The target is a MOSC domain-containing protein from Dermacoccaceae.

Target sequence: MTMRVVHLAIYPEKGAPGVDLSTVAVEQEGLAGDRRKKAAIHLVTMPDMDQDDPPRANIVVDTAGTDLESLVGQQLQLGTVTLGVTQRPSNCPGIYADVIRPGQVSVGDDIDVTAPDQTD

Starting nanobody, numbered sequentially along the chain: QVQLQESGGGLVQAGGSLRLSCAASAAIFRFYGMGWYRQAPGKERAAAAAAETENDETAADSVKGRFTISRDNAKNTVYLQMNSLKPEDTAVYYCAAYNIVTKKVDYWGQGTQVTVSS

Predicted structure:
């Protein structure tokens, strides 16, 4: 079973409630309508959301047993989007990613892992 | 481990009632729609009832008014209350977790047999 997008959210204003989406455009700077941040996209697992103060994450992933944090340095293909996984956050769960190829992502999209040298 | 665990199936006389239960992991329960499907001998598996989140509870036309799906969010459990049971309700009943956008089932329970005698 492959990894899959199960939830999408943006946070247009700091400290305000997020906006849940079923589909969203992904721009070079991050999800359309999201506030600008140092990391373009924050991805977490479903268990990461099971806490009193869950992370304000953009993409929640059903990992189907994959360790999401092991993907640092890899690329992710989801919808028409390619993300480059850059680092683990210092103080919250999940991974940060930059946008390599803009496009569209929807809840239910599969997430495929690719090596960064696959495009040469 | 087991993502969905059904219970409550069995043998019941026509006109009787049963309540099926399905316990899900907290993660599945939070992010997926939950539903009940059934498969009678020689038939394809078909939807019996669905609840996507807190507010969306529907039943298939063939069981409308007799089957009710409900949730207990504290126990991560969905129920199927089956009333006025008929012999044609005899089937294996499956708990399912489905993507609320695509409606595709991503997780199935092992199934519980319901047998309705005349």
């Amino acid at each position: 079973m492959t990894m899959r997008v199960v939830h999408l959210a943006i946070y247009p204003e700091k400290g305000a409630p997020g906006v849940d989406l079923s589909t969203v455009a992904v721009e070079q700077e991050g999800l359309a309508g999201d506030r600008r941040k140092k990391a373009a996209i924050h991805l977490v697992t479903m268990p990461d959301m099971d806490q009193d103060d869950p992370p304000r994450a953009n993409i929640v992933v059903d990992t189907a047993g994959t360790d999401l944090e092991s993907l640092v340095g890899q690329q992710l293909q989801l919808g028409t989007v390619t993300l480059g996984v850059t680092q683990r956050p210092s103080n919250c769960p999940g991974i940060y990613a930059d946008v390599i190829r803009p496009g569209q992502v929807s809840v239910g999209d599969d997430i495929d892992v690719t090596a960064p040298d696959q495009t040469d | 481990q087991v993502q969905l665990q059904e219970s409550g199936g069995g043998l019941v006389q026509a006109g009787g009632s049963l309540r099926l239960s399905c316990a899900a992991s907290a993660a599945i329960f939070r992010f997926y729609g939950m539903g009940w499907y059934r498969q009678a001998p020689g038939k394809e598996r078909a939807a019996a009832a669905a609840a996507e989140t807190e507010n969306d509870e529907t039943a298939a036309d063939s069981v409308k008014g007799r089957f009710t799906i409900s949730r207990d969010n504290a126990k991560n459990t969905v129920y199927l209350q089956m009333n006025s049971l008929k012999p044609e309700d005899t089937a294996v009943y499956y708990c399912a977790a489905y993507n609320i956008v695509t409606k595709k089932v991503d997780y199935w329970g092992q199934g519980t047999q319901v047998t309705v005698s005349s």

No experiments are involved here: all structures and binding effects are computational predictions.

## Mutant 1: position 99

The first swap is N to L at position 99, in the binder's CDR3, where asparagine only grazes target V5, V107 and G108. The predicted verdict is improved binding. Leucine rests against target R4 and V6, whose nonpolar portions probably suit it better than they suit an amide. This mutant becomes the template.

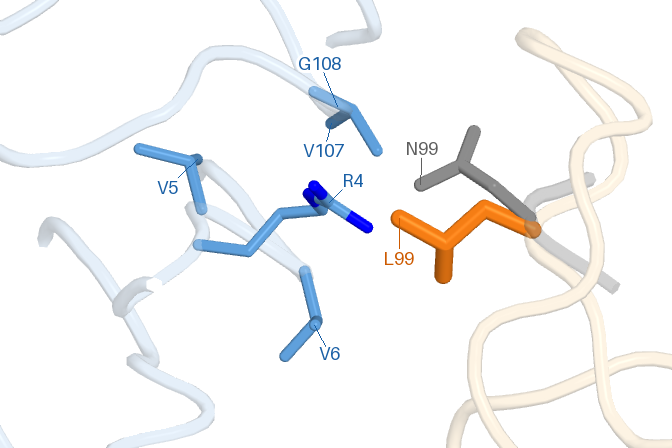
N to L at position 99 beside target R4, V5, V6, V107 and G108, with the old side chain gray, the new one orange and target residues blue. Dashes in these pictures mark polar contacts in a single prediction; some don't hold up in repeat predictions, and the text doesn't count them.

## Mutant 2: positions 54, 55 and 102

This mutant combines E to D at position 54, N to G at 55 and T to R at 102. The first two, in CDR2, have no stable target contact, while the CDR3 threonine brushes target G108. Predicted affinity improves.

R102 forms a salt bridge with target D110, hydrogen-bonds to the G108 backbone and lies against R4, despite their shared positive charge. Binder Y32 gains a hydrogen bond to target R4, while binder L99 and V101 lose their packing. Arginine is the likeliest contributor, though it is not tested alone. All three swaps enter the template.

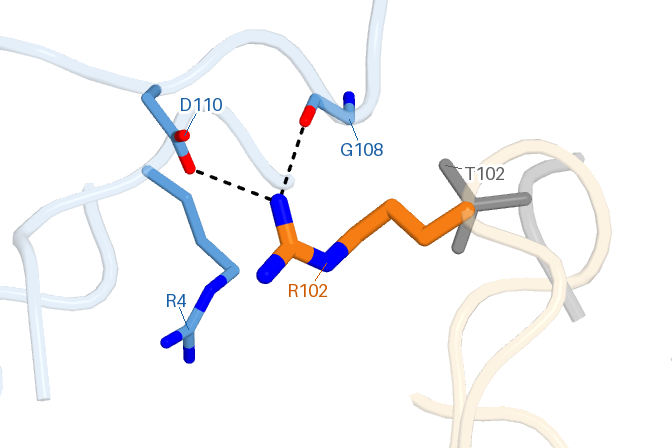
T to R at position 102, with target R4, G108 and D110.

## Mutant 3: position 53

Next is T to R at position 53, a CDR2 site without lasting target contact. With this swap, the binder's hold is expected to loosen. Arginine finds no partner either. Binder L99 regains target R4 as Y32 loses its bond to it, so any effect seems indirect. The template stays.

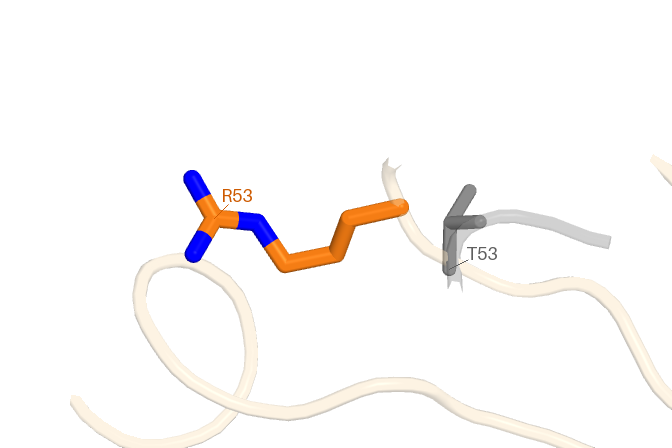
T to R at position 53, with no target residue near enough to draw.

## Mutant 4: positions 26, 31 and 107

The swaps are A to T at position 26, F to I at 31 and Y to R at 107. In CDR1, A26 skims target D50, and F31 nestles among V6, H7, M46, M49 and V60. CDR3's Y107 touches target M1 and hydrogen-bonds to D62.

Set against the template, predicted binding is far inferior, and no reliable pose emerges. Removing two well-placed aromatic rings is a plausible cause, but their effects cannot be separated.

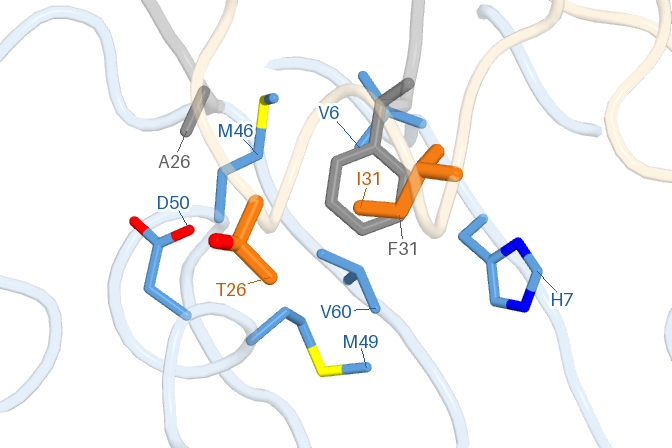
F to I at position 31 and A to T at 26, with target V6, H7, M46, M49, D50 and V60.

## Mutant 5: position 32

Y to F at position 32 changes a CDR1 residue that contacts target V6 and M46 and hydrogen-bonds to R4 and D62. According to the model, binding decreases sharply. Phenylalanine keeps the nonpolar contacts but loses the hydrogen bonds, and binder R102 and Y107 slip off target R4 and M1, respectively. Since the swap removes only a hydroxyl, that group appears central to the interface.

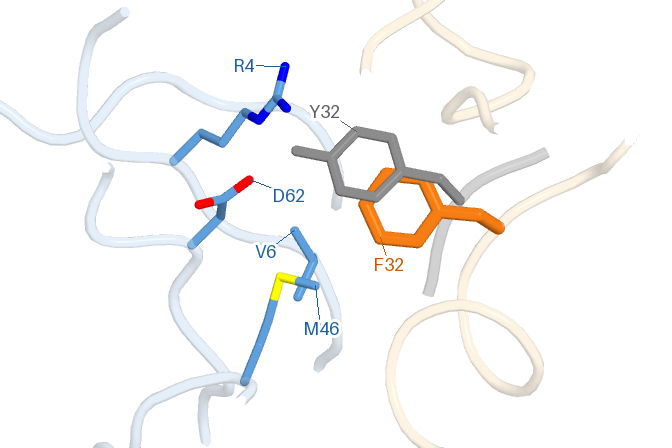
Y to F at position 32, with target R4, V6, M46 and D62.

## Mutant 6: position 100

I to T at position 100 alters a CDR3 residue with no settled target contact. The mutant shows a loss in computed affinity. Threonine makes no contact either. Binder L99 returns to target R4 and V6, while Y32 loses its bond to R4, a trade that does not clearly explain the result. The swap is set aside.

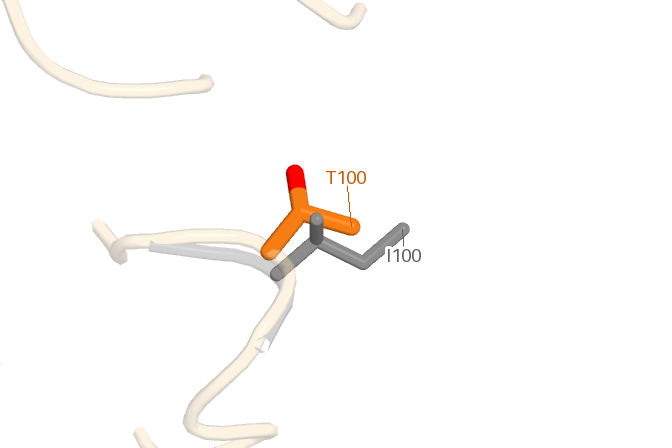
I to T at position 100, with no target residue within drawing range.

## Mutant 7: positions 28, 30 and 106

Here the swaps are I to Y at position 28 and R to M at 30, in CDR1, and D to E at 106, in CDR3. I28 lightly touches target M46, R30 hydrogen-bonds to the M49 backbone, and D106 forms a salt bridge with R4. The verdict on predicted binding is that it worsens.

On the target, Y28 reaches M46 and D62, M30 lies against M49 and D50, and E106 keeps the salt bridge. However, position 30's hydrogen bond and Y32's bond to R4 disappear, perhaps outweighing the added contacts.

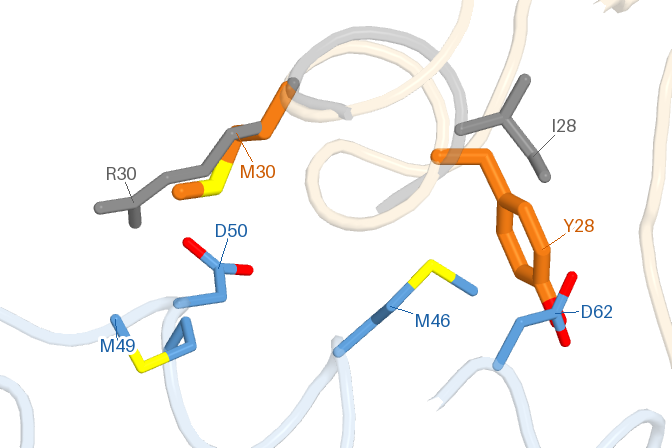
R to M at position 30 and I to Y at 28, with target M46, M49, D50 and D62.

## Mutant 8: positions 32, 106 and 107

Y to H at position 32, D to G at 106 and Y to F at 107 replace the binder residues that bond to target R4 and D62. Modelled affinity falls steeply, and the binder cannot be placed with confidence. Losing the tyrosine hydroxyls and the acid together probably dismantles this polar network.

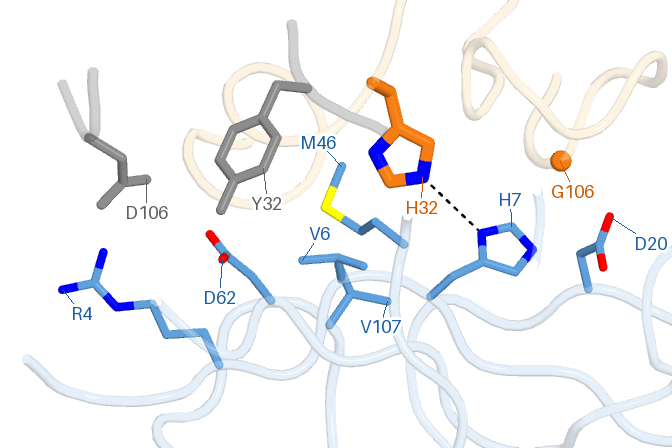
Y to H at position 32 and D to G at 106, with target residues including R4, V6, M46 and D62.

## Mutant 9: positions 28, 106 and 107

This mutant has I to F at position 28, D to Y at 106 and Y to W at 107. The old residues graze target M46, pair with R4, and contact M1 and D62, respectively. With these swaps, the predicted hold loosens greatly.

F28 meets target M46, Y106 leans on R4, and W107 touches M1 and A64 while still bonding to D62. But position 106's salt bridge is gone, the pose shifts, and binder R102 loses its bond to target G108. Extra bulk seems a poor substitute for charge pairing.

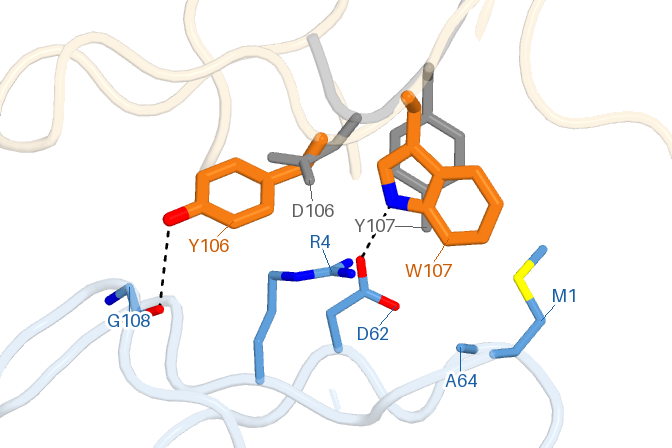
Y to W at position 107 and D to Y at 106, with target M1, R4, D62, A64 and G108.

## Mutant 10: positions 26, 106 and 107

A to Y at position 26, near target D50, joins D to S at 106 and Y to F at 107, the partners of target R4 and D62. Compared with the template, predicted binding is much weaker, with no dependable pose. Serine lacks the charge and phenylalanine the hydroxyl, which may explain the drop, although the larger residue at 26 could contribute.

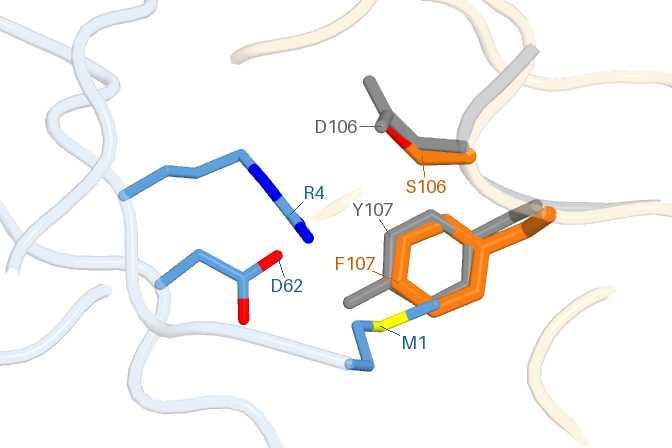
Y to F at position 107 and D to S at 106, overlaid on the template's pose, with target M1, R4 and D62.

## Mutant 11: positions 32, 106 and 107

Y to H at position 32, D to N at 106 and Y to L at 107 revisit the contacts with target R4 and D62. The model predicts a large decrease in binding and leaves the placement uncertain. Asparagine keeps aspartate's shape without its charge, and leucine's side chain cannot hydrogen-bond, so the same network probably suffers.

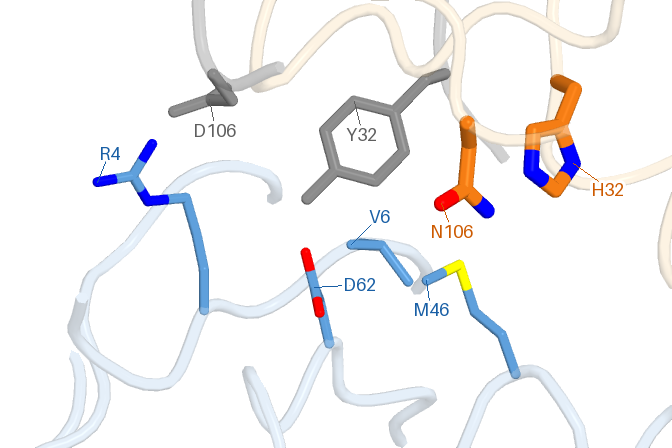
Y to H at position 32 and D to N at 106, with target R4, V6, M46 and D62.

## Mutant 12: positions 31, 102 and 107

The swaps are F to Y at position 31, R to H at 102 and Y to D at 107. The old residues engage the target's nonpolar patch around V6, its D110 and its D62, respectively. This mutant suffers a large loss in predicted affinity and has no trustworthy pose. Histidine may fall short of D110 and aspartate may repel D62, but no single swap can be blamed.

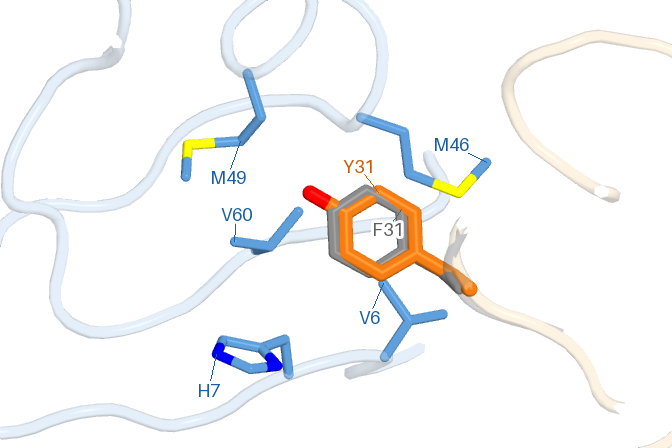
F to Y at position 31, with target V6, H7, M46, M49 and V60.

## Mutant 13: positions 33, 52 and 100

G to A at position 33, E to D at 52 and I to T at 100 span all three CDRs, at sites without persistent target contact. Here the predicted verdict is better binding.

The new residues make no such contact either, but binder L99 regains target R4 and V6 while Y32 keeps its bond to R4. Subtle loop positioning may be responsible. Since T100 alone was unfavorable, the gain apparently depends on one or both of its companions. All three join the template.

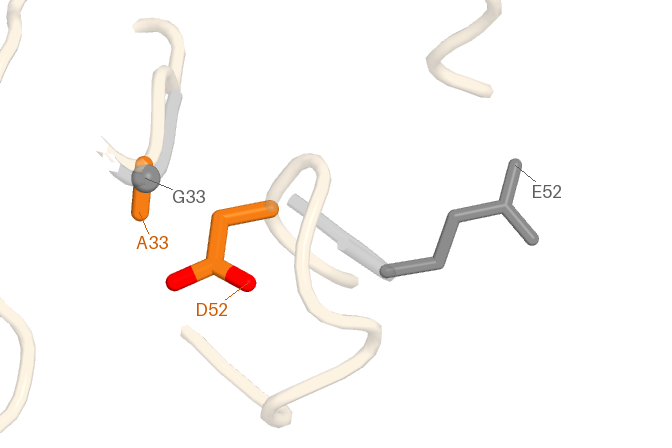
G to A at position 33 and E to D at 52, with no target residue close enough to show.

## Mutant 14: position 102

R to Y at position 102 replaces the binder's link to target R4, G108 and D110. Predicted affinity drops markedly. Tyrosine finds no stable contact, binder K104 approaches the like-charged target R4, and Y32 loses its bond to R4. This single swap suggests that arginine's reach and charge matter here.

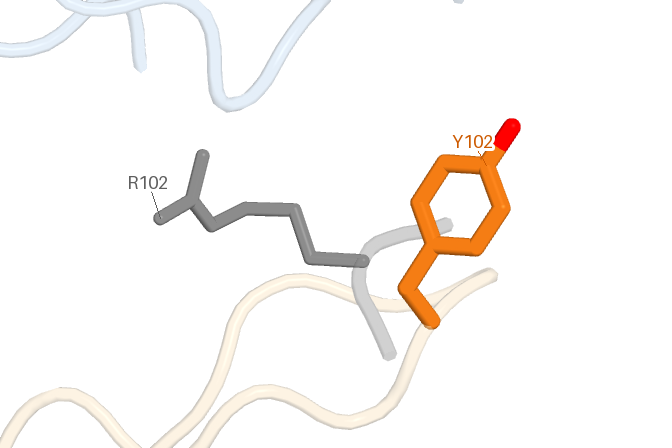
R to Y at position 102, with the template overlaid on the new pose and no target residue near enough to draw.

## Mutant 15: positions 31, 101 and 102

F to P at position 31 comes with V to R at 101 and R to N at 102. F31 covers the target's nonpolar patch, V101 brushes target V107 and G108, and R102 pairs with D110. The binder's hold is expected to weaken severely, and its pose is unresolved. Proline may distort CDR1, and an arginine one position earlier does not rescue this combination.

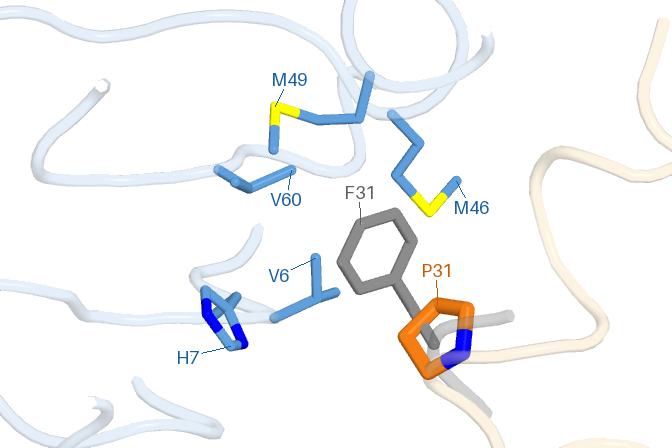
F to P at position 31, overlaid on the template's pose, with target V6, H7, M46, M49 and V60.

## Mutant 16: positions 31, 32 and 102

F to N at position 31, Y to F at 32 and R to G at 102 alter contacts with the target's nonpolar patch, R4 and D62, and D110, respectively. Against the template, computed binding is far poorer, with no convincing pose. F32 was already costly alone, and losing the neighboring ring and the arginine probably compounds the damage.

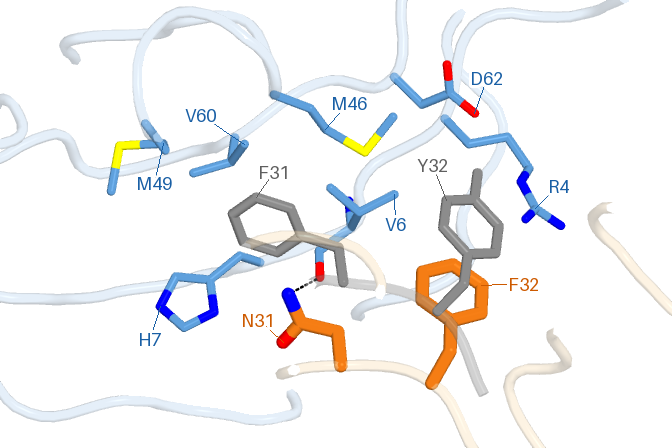
F to N at position 31 and Y to F at 32, with target R4, V6, H7, M46, M49, V60 and D62.

## The resulting design

The best design is mutant 13, which retains the swaps from mutants 1 and 2. It is predicted to bind far better than the starting nanobody, with moderate confidence in the modelled interface.

Final sequence: QVQLQESGGGLVQAGGSLRLSCAASAAIFRFYAMGWYRQAPGKERAAAAAADTDGDETAADSVKGRFTISRDNAKNTVYLQMNSLKPEDTAVYYCAAYLTVRKKVDYWGQGTQVTVSS

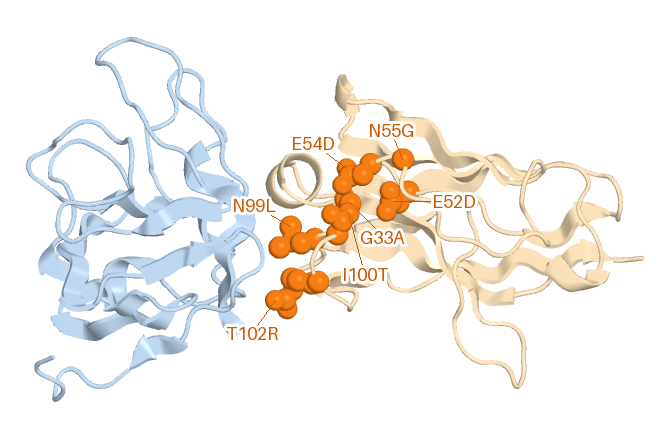
The final complex, with the target pale blue, the binder pale orange and side chains that differ from the start as orange spheres.

The predictions favor a binder that covers the target's nonpolar patch and satisfies the charges beside it. Binder F31 lies across target V6, H7, M46, M49 and V60, flanked by A27 and R30 at the helical methionines, while leucine at 99 suits target R4 and V6. Tyrosine at 32 links target R4 and D62, an acid at 106 pairs with R4, and tyrosine at 107 bonds to D62. Arginine at 102 reaches target D110 and the G108 backbone.

The evidence is clearest for Y32 and R102, each replaced alone; binder positions 31, 106 and 107 change only in combinations. The predictions argue against removing Y32's hydroxyl, replacing R102, or trading polar links for bulk. Swaps away from the contacts can shift predicted binding either way, so each needs judging alongside the others present.